The target is a Nudix hydrolase domain-containing protein from Streptomyces.

Target sequence: MVVCHDRQGRILVHRRAEQVPRFPGHYEVGVGGALGVGESYEQAASRELDEELGVSAAVRFRFKFLNRSGLSPHWLGVCDAVVPRAGMPNSNEVAWHGWLSESDLPRILREWTFTPDSPEILDRYFARRADGTSAQ

Starting antibody Fv, with heavy (H:) and light (L:) chains each numbered sequentially: VH: QVQLQESGPGLVKPSETLSLTCTVSGGSISDYEWSWVRQPPGKGLEWIGYINFIESTKYNPSLKSRLTISVDMSKSQFSLTLSSATAADTAVYYCARRDARTLRGGFDYWGQGTLVTVSS VL: DIVMTQSPLSLPVTPGEPASISCRSSQSVLNSLGKNILAWYLQKPGQSPQLLIYLASNRASGVPDRFSGSGSGTDFTLKISRVEAEDVGVYYCMQSFSGPFTFGQGTRLEIK

In silico complex, binder last:
């Protein structure tokens, strides 16, 4: 999955449409999808940016962890990228999207109905970014 | 206690822009979807569109080409503009809110409504 | 767009008697979590609409228990177990399952 930033450092959040088969009407961070056969996390992230947002951007692998969401445990790779805001396409699967400042995120993650893995992904993301030196 | 109040000109000339503001008092503008809904005299309700506090919008496709909804967090206001007004835009205009945190509620608070007449 | 069709459009009722209003959607408003994304509103004469029911069957805060909602998928019913004079007005169903959000035509409830 890819944590997307605009040039002001705001983070992409979107709401899933009510008609989708999983987590309808839930908020989630960034864009994501399954890893393809023989695909690296960076290759998957670049493909997801193109498929979901219609953009090409430099992606950076940050970490992976064992995601224990309610369906089944699986390894989740987390990348980030800086993308233009105007790159978010309309989709039948997205009810709306927005760019959140980092200062709003902790409250909104607690108070809004997000997918079960979103708070953990962001907690891990910010913890590793605060270390700073690992991103080189 | 939350209150919503519509304001703006009651008369608009054809081809001009219809502009309305909803002022929210007694509560936070955050954590809600803020909608405009209209009702032509003697007729039913039509949803126009919404905005939230992070300025994400969704518009009724029938109006999208003429429609802008905006929010001013510092004034606790959100606004509607509808360009190229016609007689078909004559209606009572309501602002209303929906709790974004619960995801699936209806419009739980409505303004009093303001009549806008589009006439030469 | 999802078309919402109400019946009857006019409903004269004797006070103290039950009333029932039907709402049918052109496609299902039931999501994969089993929630029907449907609301009911009452617009009393000269007033703004007020929320009665959300998620097809949940009463909004302050709504009397004589109001109940039922149904699923495409067929929904609002019932008033014992109509009172204050219940006069126009009743609307609304879906917010898919944009644009759409209302039924309204049902005018009047006292005989």
């Amino acid at each position: 999955m890819v944590v997307c930033h605009d040039r002001q450092g705001r983070i992409l959040v979107h709401r899933r449409a009510e008609q989708v088969p999983r987590f309808p009407g839930h908020y989630e961070v960034g864009v994501g999808g399954a890893l393809g056969v023989g695909e690296s996390y960076e290759q998957a992230a670049s493909r997801e940016l193109d498929e979901e947002l219609g953009v090409s951007a430099a992606v950076r692998f940050r970490f992976k962890f064992l995601n224990r969401s309610g369906l089944s445990p699986h390894w989740l790779g987390v990348c980030d990228a800086v993308v233009p805001r105007a790159g978010m396409p309309n989709s039948n699967e997205v009810a709306w999207h927005g760019w959140l400042s980092e200062s709003d995120l902790p409250r909104i993650l607690r108070e809004w109905t997000f997918t079960p893995d979103s708070p953990e992904i962001l907690d891990r993301y910010f913890a590793r970014r605060a270390d700073g030196t690992s991103a080189q | 206690q939350v209150q919503l109040q519509e304001s703006g000109p009651g008369l608009v000339k054809p081809s001009e822009t219809l502009s309305l503001t909803c002022t929210v008092s007694g509560g936070s503008i955050s954590d809600y979807e803020w909608s405009w809904v209209r009702q032509p005299p003697g007729k039913g309700l039509e949803w126009i569109g919404y905005i939230n506090f992070i300025e994400s919008t969704k518009y009724n496709p029938s109006l999208k080409s003429r429609l802008t909804i905006s929010v001013d967090m510092s004034k606790s206001q959100f606004s509607l503009t509808l360009s190229s007004a016609t007689a078909a835009d004559t209606a009572v205009y309501y602002c209303a809110r929906r709790d974004a945190r619960t995801l699936r509620g209806g419009f739980d608070y409505w303004g009093q409504g303001t009549l806008v007449t589009v006439s030469s | 767009d999802i078309v919402m069709t109400q019946s009857p459009l006019s409903l004269p009722v004797t006070p103290g008697e039950p009333a029932s209003i039907s709402c049918r959607s052109s496609q299902s408003v039931l999501n994969s979590l089993g929630k029907n994304i449907l609301a009911w509103y009452l617009q009393k004469p000269g007033q703004s609409p007020q929320l009665l029911i959300y998620l097809a069957s949940n009463r909004a805060s302050g709504v009397p228990d004589r109001f109940s909602g039922s149904g699923s998928g495409t067929d929904f019913t609002l019932k008033i177990s014992r109509v009172e004079a204050e219940d006069v007005g126009v009743y609307y169903c609304m879906q917010s399952f898919s944009g644009p959000f759409t209302f039924g035509q309204g049902t005018r409830l009047e006292i005989k």

All structures and effects described here are model predictions, unverified by experiment.

Round 1 combines H:Ile54Val, H:Leu103Ser and L:Ser32Arg. In CDR-H2, H:Ile54 rests on the target's Trp96, Gly98 and Leu100 (target residues carry no prefix). H:Leu103 in CDR-H3 contacts Arg15 and Tyr27, and L:Ser32 in CDR-L1 hydrogen-bonds to the Val20 and Pro21 backbone. Following these mutations, the complex is predicted to be more stable, and the variant becomes the running best. H:Val54 touches only Gly98, H:Ser103 hydrogen-bonds to the Gly25 backbone, and L:Arg32 merely leans on Pro21. New hydrogen bonds from H:Ser30 and H:Tyr50 may help, but no single mutation can be credited.

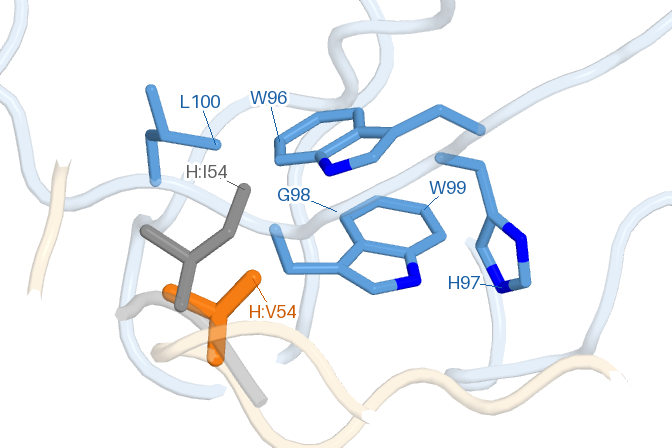
H:Ile54Val beside target Trp96, Gly98 and Leu100, with the old side chain gray, the new one orange and target residues blue. In every panel, a dashed line is a polar contact in that particular model; some don't hold up in repeat predictions, and the text doesn't count them.

Round 2 makes H:Asn52Phe and the reversion L:Arg32Ser. H:Asn52 touches Trp96 and hydrogen-bonds to the His97 backbone, while L:Arg32 lies against Pro21. The changes increase the binder's predicted affinity, and both are kept. H:Phe52 nestles against Tyr27, Trp96 and Trp112, and L:Ser32 regains its backbone hydrogen bonds. A ring plausibly suits this aromatic cluster better than an amide, though either mutation could be responsible.

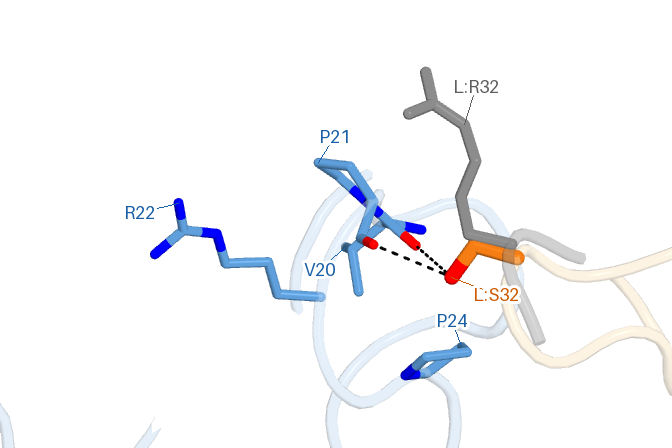
L:Arg32Ser beside target Val20 and Pro21.

Round 3 pairs H:Phe53Trp with L:Asn31Val. H:Phe53 sits on Leu100, Ile108 and Trp112, and L:Asn31, in CDR-L1, hydrogen-bonds to Glu18 and touches Pro24. The pair is predicted to render the binder far less potent at binding than the running best. H:Trp53 additionally reaches Trp96 and Asp104, but valine cannot hydrogen-bond to Glu18, and L:Ser32 loses its bond to Val20. Weaker polar anchoring may outweigh the extra packing.

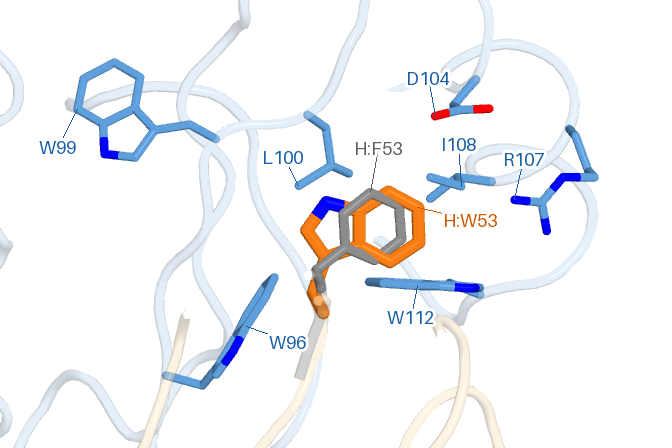
H:Phe53Trp among target Trp96, Leu100, Asp104, Ile108 and Trp112.

Round 4 brings H:Ser30Gly, H:Arg101Thr and H:Arg104Leu. H:Ser30 only grazes Arg107. In CDR-H3, H:Arg101 lies along Glu111 and Trp112 and bonds backbone to backbone with Thr113, while H:Arg104 forms a salt bridge with Glu18. The predicted outcome for binding is a steep decline. The variant cannot be placed reliably on the target, so its contacts are unknown. Losing long, positive side chains beside glutamates is a plausible cause.

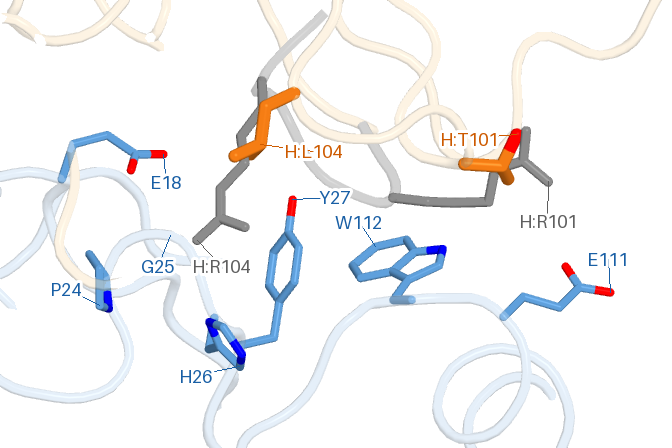
H:Arg104Leu and H:Arg101Thr, overlaid on the earlier design's pose, near target Glu18, Glu111 and Trp112.

Round 5 tries H:Tyr50Ser and L:Ser32Phe. H:Tyr50 hydrogen-bonds to Arg15 and rests on Trp96, and L:Ser32 holds the Val20 and Pro21 backbone. Following these mutations, the modelled complex is much less stable. The binder shifts position, H:Ser50 makes no lasting contact, and L:Phe32 touches Val20 and Pro21 without hydrogen bonds. Serine is probably too short to do the tyrosine's work, though either loss may matter.

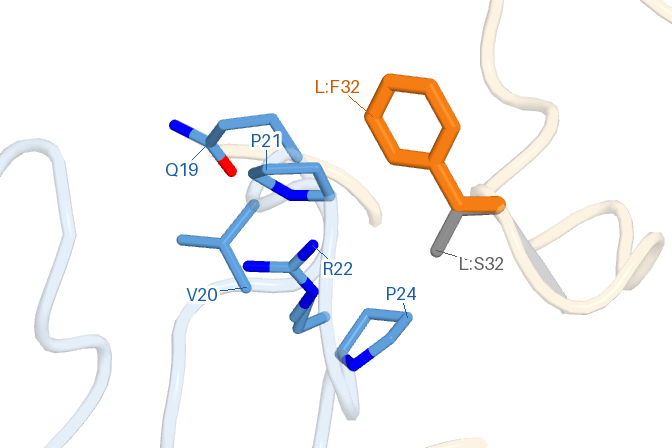
L:Ser32Phe beside target Val20 and Pro21.

Round 6 makes H:Phe53Tyr alone, at the ring lying on Leu100, Ile108 and Trp112. The change increases predicted affinity and joins the running best. H:Tyr53 keeps that packing, adds Trp96, and hydrogen-bonds to Asp104 and the Ser101 backbone. The hydroxyl likely satisfies the polar rim of this hydrophobic patch while the ring still covers its floor.

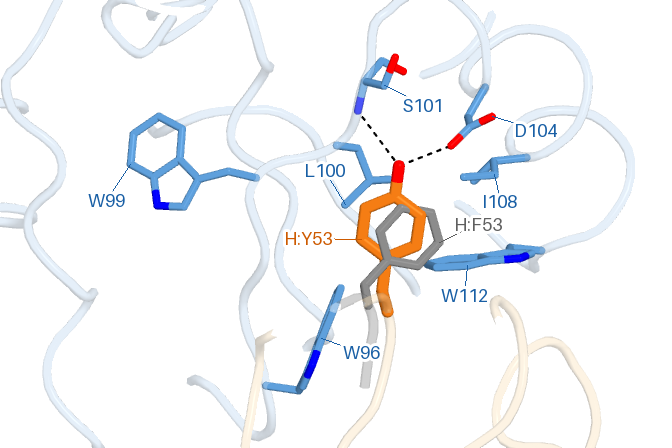
H:Phe53Tyr among target Trp96, Leu100, Ser101, Asp104, Ile108 and Trp112.

Round 7 combines H:Tyr53Met, at that same patch and rim, with H:Arg104Thr, where arginine pairs with Glu18 and touches Gly25. These mutations are expected to leave the binder less potent at binding than the running best. H:Met53 loses Ile108 and the hydrogen bonds, H:Thr104 scarcely reaches Glu18, and H:Glu55 loses its salt bridge to Arg10. Nonpolar packing probably cannot replace these polar links.

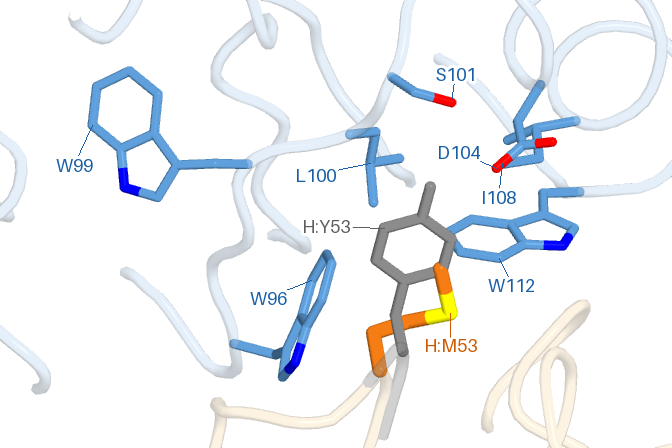
H:Tyr53Met among target Leu100, Ser101, Asp104, Ile108 and Trp112.

Round 8 introduces H:Tyr50Trp, H:Ser56Leu and L:Ser32Arg. H:Tyr50 bonds to Arg15, H:Ser56 to the His97 backbone, and L:Ser32 to the Val20 and Pro21 backbone. The computed outcome for binding is a large decline. H:Trp50 rests on Trp96, H:Leu56 on Trp96 through Gly98, and L:Arg32 on Pro21, but those hydrogen bonds all vanish, a likely cost of replacing hydroxyls with bulk. L:Arg32 also featured in the gain of round 1, so it may not be the main cause.

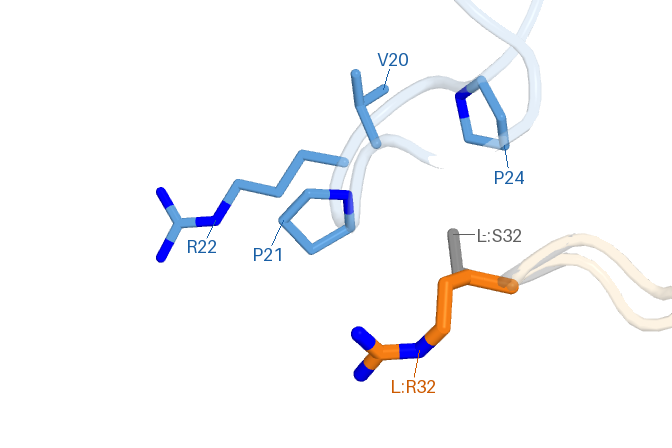
L:Ser32Arg beside target Val20 and Pro21.

Round 9 tests L:Asn31Ala alone, replacing the amide that bonds to Glu18 and touches Pro24. Following this mutation, the complex is predicted to be far less stable. Alanine still touches Glu18 but loses the hydrogen bond and Pro24, and L:Ser32 loses its bond to Pro21. The asparagine seems both to grip Glu18 and to position its neighbor, which also fits the valine result in round 3.

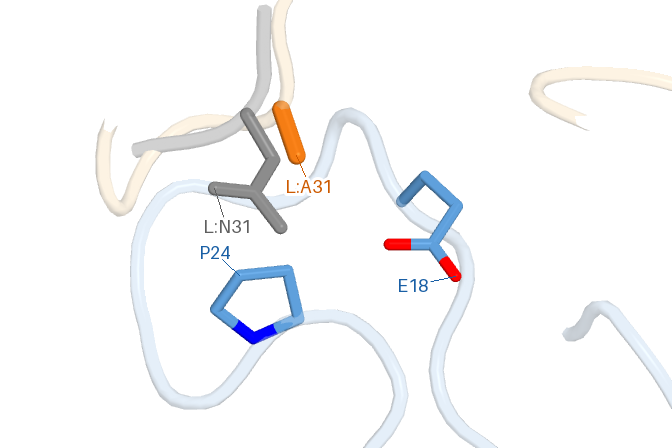
L:Asn31Ala beside target Glu18 and Pro24.

Round 10 makes H:Asp31Tyr in CDR-H1. The aspartate forms a salt bridge with Arg107 and touches Trp112, while sitting near the like-charged Glu111. The change decreases predicted affinity. H:Tyr31 hydrogen-bonds to Arg107 and lies against Ile108 and Trp112. Charge pairing with this helix appears to be worth more than added packing, even with Glu111 nearby.

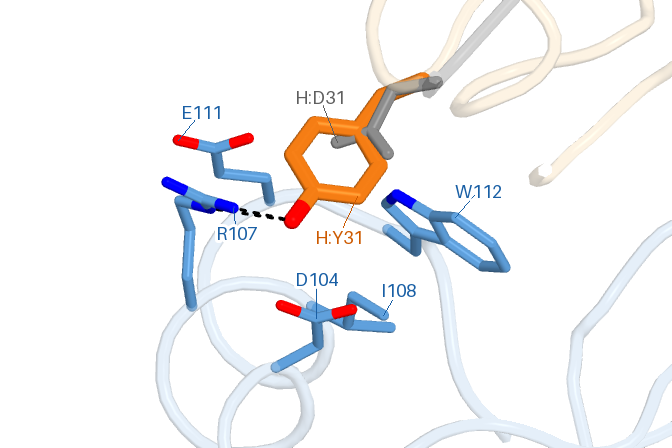
H:Asp31Tyr near target Arg107, Ile108, Glu111 and Trp112.

Round 11 combines H:Asp31Arg, H:Tyr50Arg and H:Tyr53Pro. The original residues engage Arg107, Arg15 and the Leu100 patch, respectively. The mutations are predicted to make the binder far less potent at binding than the running best. No dependable binding arrangement emerges. The new arginines would face target arginines, and proline removes the aromatic ring and may distort CDR-H2, so any of them could contribute.

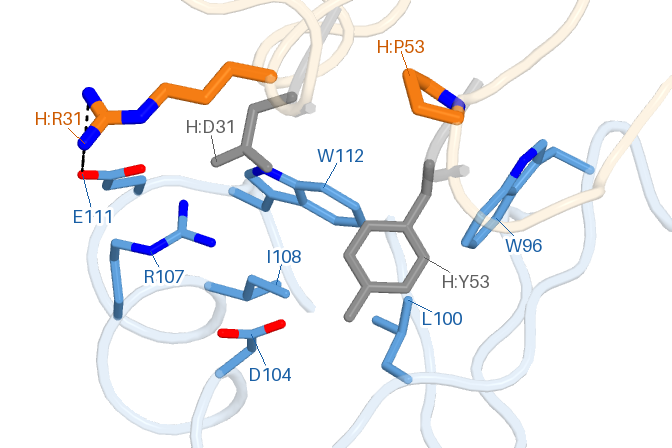
H:Tyr53Pro and H:Asp31Arg near target Leu100, Asp104, Arg107 and Trp112.

Round 12 pairs H:Glu55Ala with H:Arg98Thr. H:Glu55 forms salt bridges with Arg10 and Arg85, whereas H:Arg98 sits near the like-charged Arg15. The predicted outcome for binding is a sharp decline. The model cannot settle on a position for the binder. Any relief of repulsion is probably outweighed by the lost salt bridges, although H:Arg98 might also support CDR-H3.

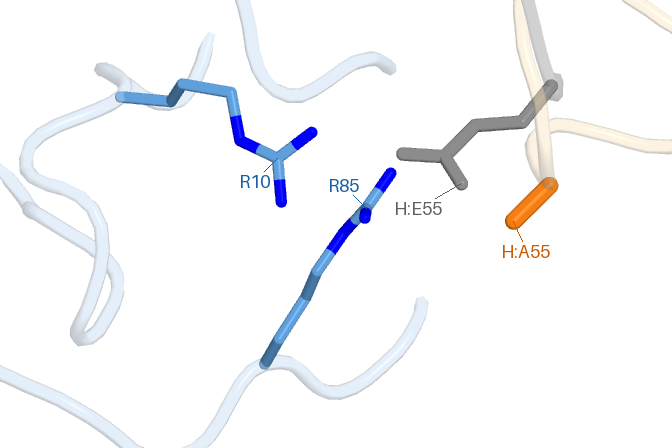
H:Glu55Ala beside target Arg10 and Arg85.

Round 13 makes H:Asp31Phe and H:Ser56Phe. H:Asp31 pairs with Arg107, and H:Ser56 touches Trp96 and bonds to the His97 backbone. Following these mutations, the modelled complex is less stable. H:Phe31 spreads over Asp104, Arg107, Ile108 and Trp112, and H:Phe56 over Trp96 and His97, while H:Tyr50 and H:Tyr53 each lose some packing. As in round 10, a ring seems a poor trade for a matched polar contact.

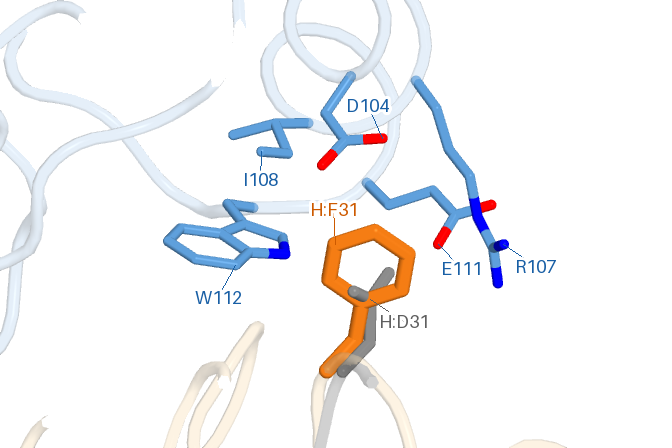
H:Asp31Phe near target Asp104, Arg107, Ile108 and Trp112.

Round 14 brings H:Glu33Asp, H:Ser56Tyr and H:Arg104Gln. H:Glu33 and H:Arg104 form salt bridges with Arg15 and Glu18, respectively, and H:Ser56 bonds to the His97 backbone. The changes greatly decrease predicted affinity. H:Asp33 hardly reaches Arg15, H:Gln104 has no persistent contact, and H:Tyr56 bonds to the Ala95 backbone instead. The salt bridges likely need length as well as charge, though the effects cannot be separated.

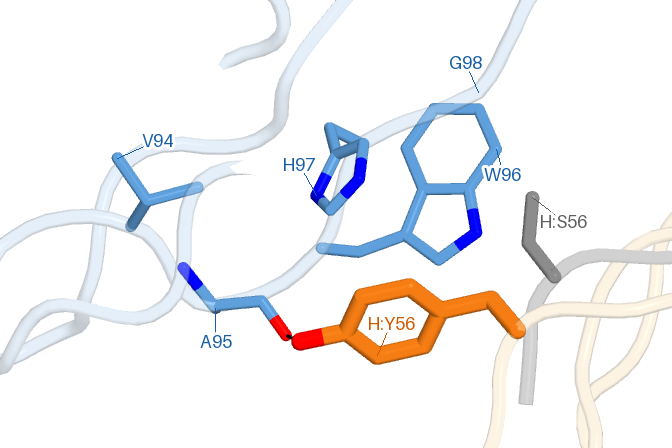
H:Ser56Tyr beside target Ala95, Trp96 and His97.

The best design overall comes from round 6 and carries H:Ile54Val, H:Leu103Ser, H:Asn52Phe and H:Phe53Tyr. Its interface is modelled with confidence, and it is predicted to bind far better than the start.

Final sequence: VH: QVQLQESGPGLVKPSETLSLTCTVSGGSISDYEWSWVRQPPGKGLEWIGYIFYVESTKYNPSLKSRLTISVDMSKSQFSLTLSSATAADTAVYYCARRDARTSRGGFDYWGQGTLVTVSS VL: DIVMTQSPLSLPVTPGEPASISCRSSQSVLNSLGKNILAWYLQKPGQSPQLLIYLASNRASGVPDRFSGSGSGTDFTLKISRVEAEDVGVYYCMQSFSGPFTFGQGTRLEIK

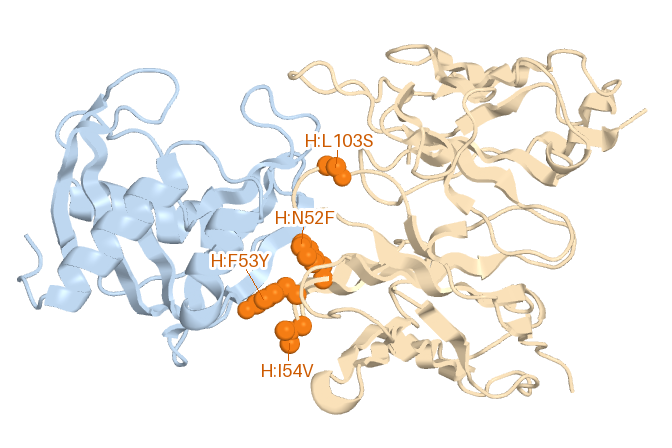
The final complex, with the target pale blue, the binder pale orange and side chains that differ from the start as orange spheres.

The predictions favor aromatic rings on the target's hydrophobic surface of Tyr27, Trp96, Leu100, Ile108 and Trp112: phenylalanine at H:52 and tyrosine at H:53, whose hydroxyl reaches Ser101 and Asp104. Around this core they favor matched charges, with H:Asp31 facing Arg107, H:Glu33 facing Arg15, H:Glu55 facing Arg10 and Arg85, and H:Arg104 facing Glu18. Hydrogen bonds complete the interface, from L:Asn31 to Glu18, from H:Tyr50 to Arg15, and from the small H:Ser56 and L:Ser32 to exposed target backbone.

The evidence is clearest for H:Tyr53, H:Asp31 and L:Asn31, each tested by a single mutation; the rest comes from combined changes. The predictions argue against shortening or neutralizing salt-bridge partners, placing arginine opposite the target's arginines, and trading well-placed polar groups for hydrophobic bulk.